# Designing a minibinder against a SnoaL-like protein

Our target is a SnoaL-like protein from Pseudomonadota.

Target sequence: MTATIQELWTIYADAWRDVSPEERQRLLDACLVDDVTFTSPDNNDQGIANFIPVLEKFQKTFPGAYFETTDLIVQNNQSLATWAMTDRAGTVLLNGHSYARYGEQGRIVHLAGFWQV

Starting binder: MSYKEKVKEFIDEFKSAGGDEEKHKELLESVNALFGDEGNNNPSILSVKLQAKYIYNSHKKKVEGFDKEAALEQLEDIYESL

Here is the predicted structure of the unmutated complex.
Amino acid sequence: MTATIQELWTIYADAWRDVSPEERQRLLDACLVDDVTFTSPDNNDQGIANFIPVLEKFQKTFPGAYFETTDLIVQNNQSLATWAMTDRAGTVLLNGHSYARYGEQGRIVHLAGFWQV
Amino acid sequence: MSYKEKVKEFIDEFKSAGGDEEKHKELLESVNALFGDEGNNNPSILSVKLQAKYIYNSHKKKVEGFDKEAALEQLEDIYESL
Repeated sequence: MTATIQELWTIYADAWRDVSPEERQRLLDACLVDDVTFTSPDNNDQGIANFIPVLEKFQKTFPGAYFETTDLIVQNNQSLATWAMTDRAGTVLLNGHSYARYGEQGRIVHLAGFWQV
Repeated sequence: MSYKEKVKEFIDEFKSAGGDEEKHKELLESVNALFGDEGNNNPSILSVKLQAKYIYNSHKKKVEGFDKEAALEQLEDIYESL
């Protein structure tokens, strides 16, 4: 059973939502390789275990917030997402872009986020 | 004056603004004016700008269940990291 890049990206975006630790782990395991590398203005690290605290901090900072994907360009096992970080009241706090590269088994092996306020 | 000192002043002013929407708007504008585009290259300052926007919009929209004390605590954490 092979998820599409669109399906994997949706799973990844859902992992940022206010979900249980068990659900978050399940979502991340489904879309990321264990040793995923990730970089952004705030982070430059590797591993799902190191990424989980980043997602937890997001929910601590903006309870109930989420990322809405407003565009996704897919090519050559890569994607470029445009997203809106949206609070639980529907206010867009931040717009940004994320590059993702997908590995042999389909899961994301690298993430790079770009944003300004 | 250092960015750390200014962030502390903003935290204190956000606390004293209570529920005054216009005061919160003025504070957001002050944060954006002080830090400008160069602040976007500093992760901590970028986070201050985001938190200020979040606080202001939560007051403006009268978001049910908004916890201003928790939001200010996040600003305190940023202040301590500077």

Every structure and every change in binding here comes from computer prediction, with nothing measured at the bench.

## 1. L46→I, L50→F and G65→V

Taken as a whole, the variant with L46→I, L50→F and G65→V may well bind far less tightly than the running best, our starting design. In that design's helix 4, L46 rests on the target's W115 and V117, and L50 on its M85, L93 and L94. The binder's loop residue G65 makes a backbone hydrogen bond to target R88. The variant has no reliable pose. Phenylalanine might crowd the patch, or valine strain the loop, but we cannot separate the effects.

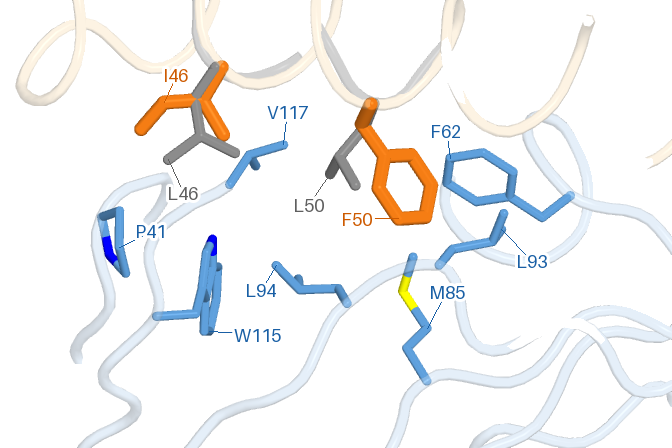
L50→F and L46→I laid onto the earlier pose near target M85, L93, L94, W115 and V117, with old side chains gray, new ones orange and target residues blue. Throughout, dashed lines are the polar contacts of just the one model drawn; only those that persist from model to model count as bonds in the text.

## 2. P43→L and K53→Y

Introduced into the running best, P43→L and K53→Y produce a large predicted loss in binding. Both sit in the binder's helix 4, where P43 touches target P41, while K53 lies against target L93 and hydrogen-bonds to its backbone. The variant cannot be placed with confidence. Perhaps a rigid ring fits poorly where a flexible lysine lay, though either mutation could be responsible.

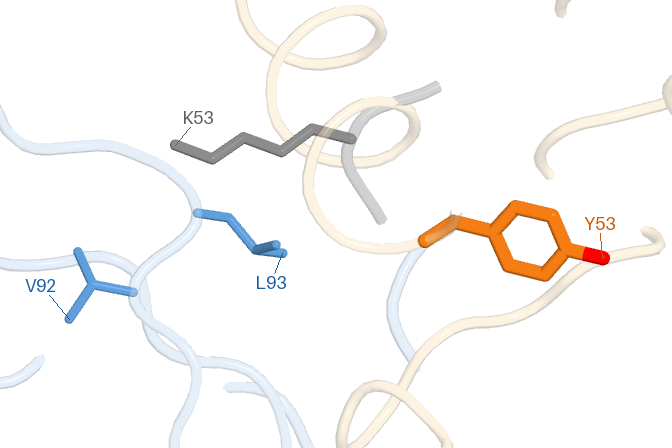
K53→Y laid onto the earlier pose, beside target V92 and L93.

## 3. L46→M and F66→M

Now consider L46→M with F66→M: predicted affinity stays about as it is. M46 keeps leucine's contacts with target W115 and V117 and also reaches P41 and Q116. The binder's loop position 66 only grazes target R88, before and after. Binder E73 even gains a salt bridge to target K60. So extra contacts need not make a better design, and we keep the running best.

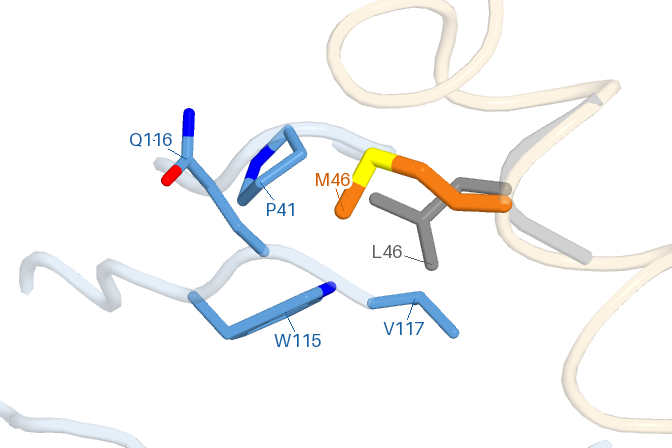
L46→M with target P41, W115, Q116 and V117.

## 4. L50→V, K53→E and E64→Q

If this binder takes on L50→V, K53→E and E64→Q, it is expected to bind much less strongly. No trustworthy pose emerges. Valine may be too short for the hydrophobic patch that L50 covers, and glutamate cannot donate lysine's hydrogen bond to the backbone of target L93. The binder's loop residue E64 holds target R88 through its own backbone, which glutamine could in principle do too.

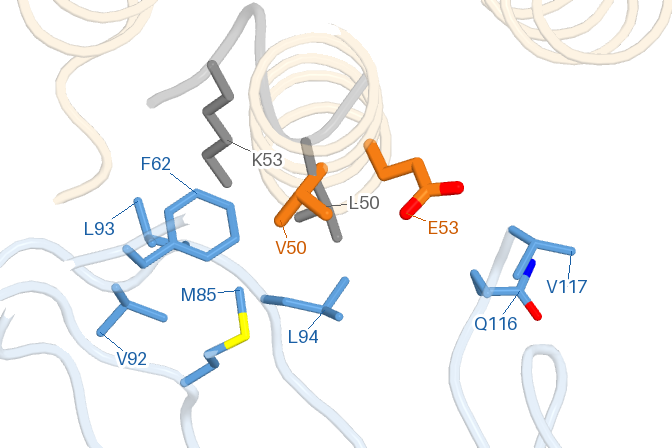
L50→V and K53→E near target M85, V92, L93 and L94.

## 5. P43→M, K49→W and Q51→A

Assuming the binder acquires P43→M, K49→W and Q51→A, the modelled complex is far less stable. In the running best, these helix 4 residues respectively touch target P41, lean on V117 and brush T61 and F62. Tryptophan adds considerable bulk and removes a charge, but without a dependable pose we cannot single it out.

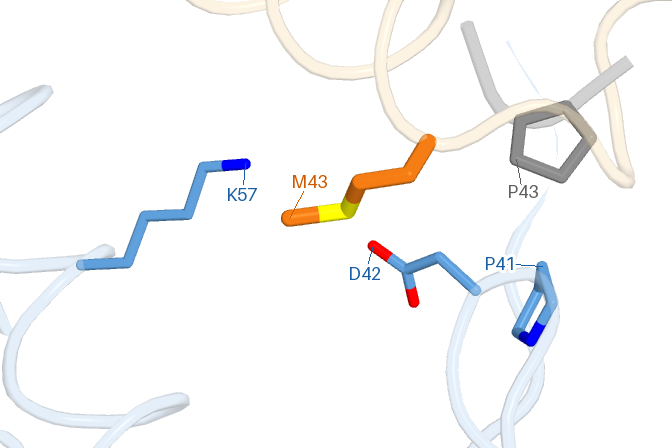
P43→M near target P41, D42 and K57.

## 6. L46→S and Q51→L

The variant with L46→S and Q51→L may well bind far more tightly than the running best. Where glutamine only skimmed target T61 and F62, L51 settles against both, a plausible match of a nonpolar side chain to a methyl group and an aromatic ring. Meanwhile, S46 gives up target W115 and keeps V117. The mutations arrive together, so they share the credit, and both go forward in the new running best.

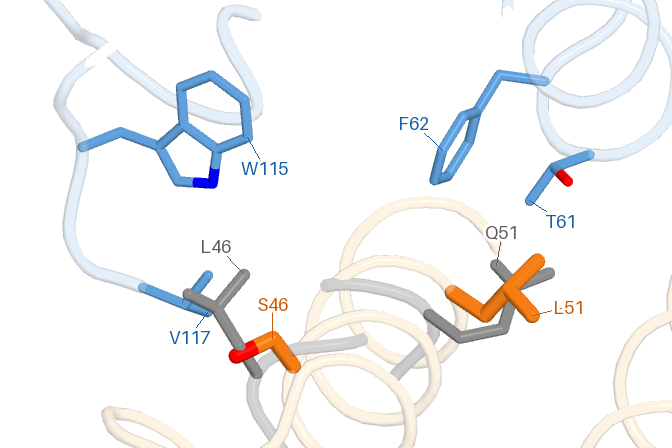
Q51→L and L46→S with target T61, F62, W115 and V117.

## 7. E13→K, L34→F and N57→H

Added to the running best, E13→K, L34→F and N57→H produce a predicted gain in binding. Binder positions 13 and 34, in helices 1 and 2, make no lasting contact with the target in either form. In helix 4, H57 lies against target T91, as asparagine did. Elsewhere, binder N40 picks up a hydrogen bond to the backbone of target V117. That may help, but the mutated residues' own contacts do not explain the gain. We carry all three forward.

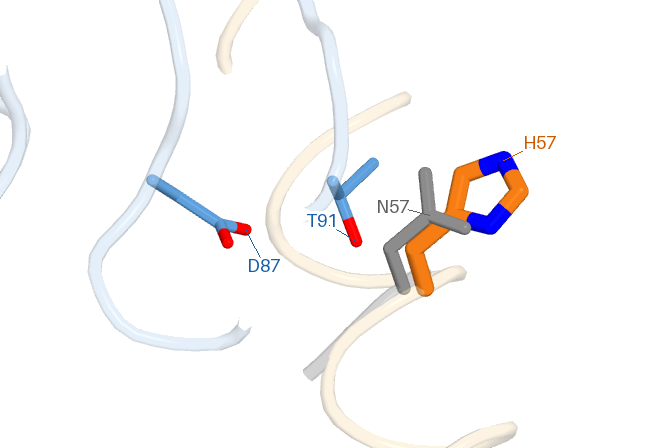
N57→H beside target D87 and T91.

## 8. K53→I and K61→E

Next come K53→I and K61→E: predicted affinity falls sharply. In the running best, K53 hydrogen-bonds to the backbone of target V92 and L93. Further along helix 4, K61 bonds to target T91 and the backbone of A89. Neither new side chain can donate such bonds, which may be why the variant finds no convincing pose.

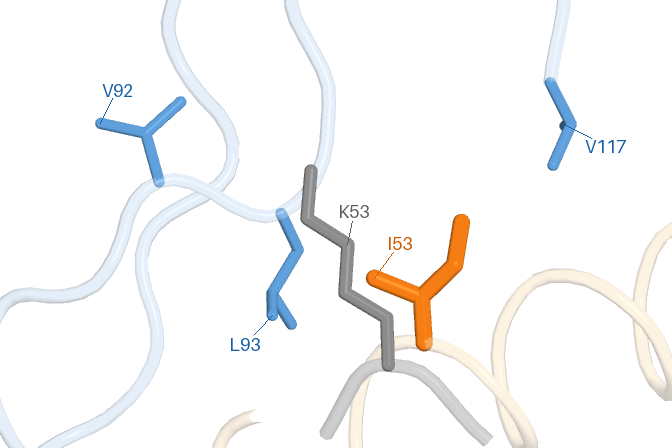
K53→I near target V92, L93 and V117.

## 9. V48→I, K61→E and L72→E

If we make V48→I, K61→E and L72→E, the binder is predicted to bind much less strongly. Binder positions 48 and 72, in helices 4 and 5, have no consistent target contact before or after. E61 loses the bonds to target A89 and T91 and hardly reaches T91 at all. That makes it the leading suspect, since an acid is a poor partner for backbone carbonyls, although the other mutations could affect the fold.

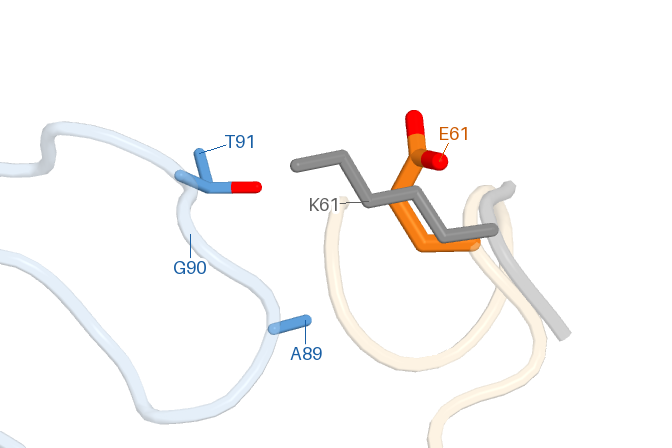
K61→E with target A89, G90 and T91.

## 10. L50→F and K61→E

Assuming the binder acquires L50→F and K61→E, we expect a far less stable complex, and its pose is uncertain. In the running best, L50 spans target M85, L93, L94 and V117, and a larger ring may not fit there. But the variant also lacks K61's hydrogen bonds, so we learn little about phenylalanine itself.

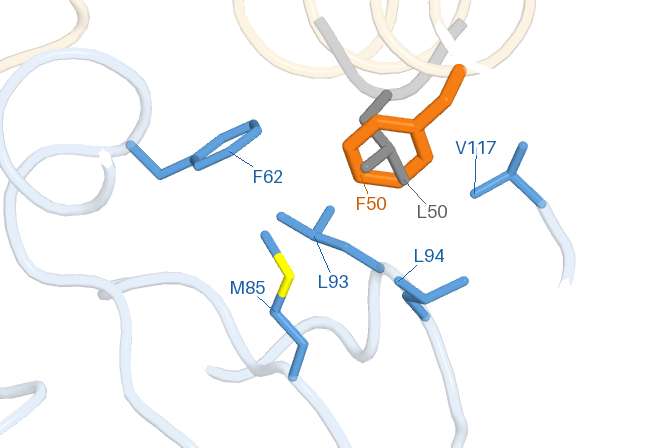
L50→F among target F62, M85, L93, L94 and V117.

## 11. L51→Q and K53→S

The variant with L51→Q and K53→S may well bind about as tightly as the running best. Q51 again just brushes target T61 and F62, and S53 loses lysine's hydrogen bonds, keeping only a faint touch on target L93. Binder N40 trades its bond to target V117 for contact with Q116, and binder P43 leaves target D42.

The contacts do not explain this tolerance. Still, it suggests that neither L51 nor K53 is indispensable, and that S46 may matter more in variant 6 than its contacts imply. The running best stays.

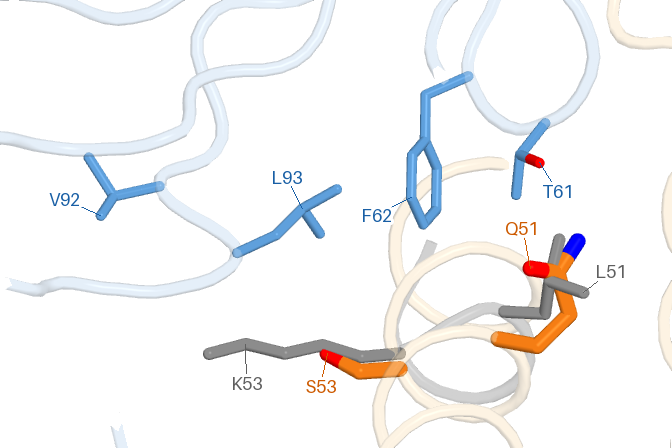
L51→Q and K53→S with target T61, F62, V92 and L93.

## 12. S46→F and K61→Q

Introduced into the running best, S46→F and K61→Q produce a large computed loss in binding. Serine touched only target V117, whereas F46 also covers L94, W115 and Q116. Yet binder P43 loses target D42, and binder L50 loses target V117, perhaps displaced by the ring. Q61 scarcely meets target T91 and makes neither of lysine's bonds, so even a neutral polar residue seems a poor substitute. Either mutation could drive the loss.

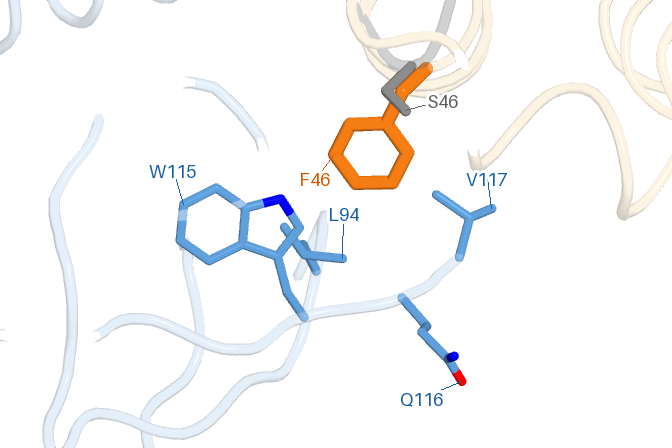
S46→F with target L94, W115, Q116 and V117.

## 13. P43→A, K53→I and K61→E

Now take P43→A, K53→I and K61→E: predicted affinity is much weaker, with no reliable pose. This is variant 8 plus a change to the proline that rests on target D42. The lysine mutations give a large predicted loss without it, and alanine offers no rescue.

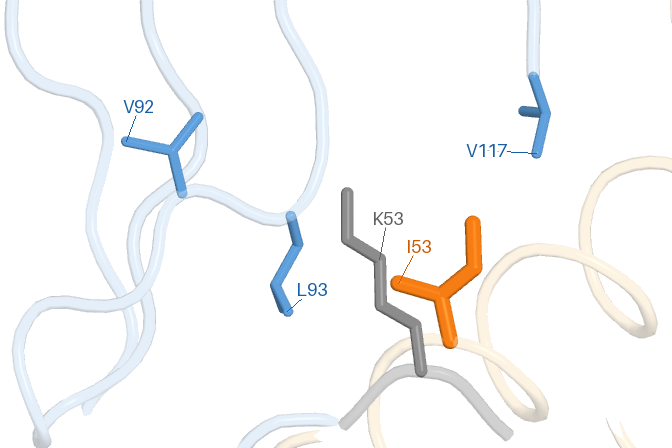
K53→I beside target V92, L93 and V117.

## 14. P43→A and Q74→A

If this binder carries P43→A and Q74→A, it is expected to bind about as strongly. A43 touches target D42 just as proline does. In helix 5, Q74 contacts target K60 and T61 and hydrogen-bonds to T61, while A74 keeps only the packing on T61. New contacts may compensate: binder E73 forms a salt bridge with target K60, binder K49 bonds to the backbone of target V117, and binder N40 meets target Q116. We keep the running best.

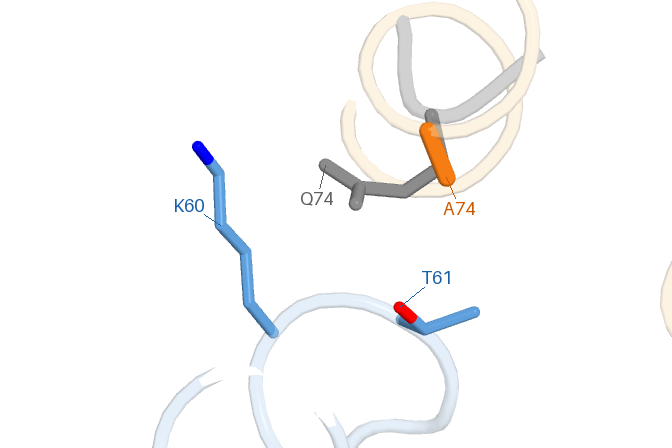
Q74→A with target K60 and T61.

## 15. K53→D and E64→Q

Assuming the binder acquires K53→D and E64→Q, the predicted complex is far less stable, and the binder sits differently. Position 53 leaves target V92 and L93 for F114. Position 64 leaves target R88, hydrogen-bonding to T37 and N44 and lying against D45. Since serine is tolerated at 53, the lost lysine bonds seem an insufficient explanation. A negative charge facing the target's backbone may be the trouble, though Q64 could contribute.

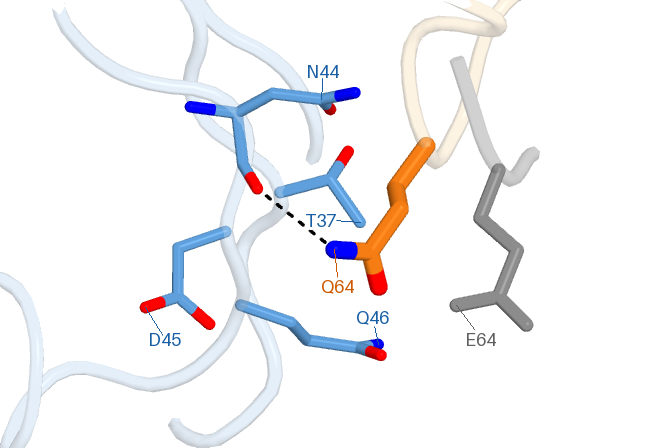
E64→Q near target T37, N44, D45 and Q46, with the old binder laid onto the new pose.

## 16. Y54→I and Q74→T

The variant with Y54→I and Q74→T may well bind far less tightly than the running best, and no pose is convincing. In the binder's helix 4, Y54 spreads across target F62, D87 and L93, a surface that the smaller isoleucine probably cannot cover. Alanine is tolerated in place of Q74, which points toward position 54, although threonine could unsettle helix 5.

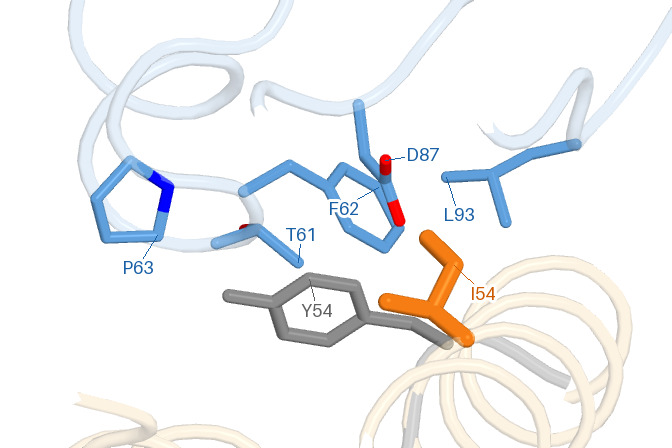
Y54→I laid onto the earlier pose, near target T61, F62, P63, D87 and L93.

## The best design and what the target wants

The overall best is variant 7, carrying E13→K, L34→F, L46→S, Q51→L and N57→H. It has a confidently modelled interface and is predicted to bind far better than the starting design.

Final binder: MSYKEKVKEFIDKFKSAGGDEEKHKELLESVNAFFGDEGNNNPSISSVKLLAKYIYHSHKKKVEGFDKEAALEQLEDIYESL

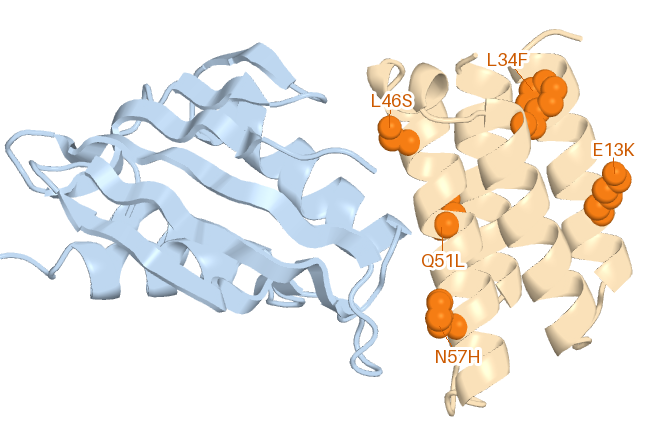
The whole final complex, with the target pale blue, the binder pale orange and side chains that differ from the start as orange spheres.

The predictions favor an interface carried by the binder's helix 4. At its center, keep leucine at 50 against target M85, L93, L94 and V117, and tyrosine at 54 against F62, D87 and L93. Keep lysine at 61 to donate hydrogen bonds to target A89 and T91, along with the following loop, whose backbone at 64 and 65 holds target R88.

They also favor a small serine at binder position 46 paired with leucine at 51, and H57 together with K13 and F34. Position 53 accepts lysine or, alongside Q51, serine, while 43 and 74 tolerate alanine together.

Avoid glutamate or glutamine at binder position 61, acidic or bulky hydrophobic residues at 53, and resizing 50 or 54, remembering that each was tested only alongside other mutations. And be wary of adding bulk at 46 just to touch more of the target: neither variant that gains contacts there is predicted to bind better.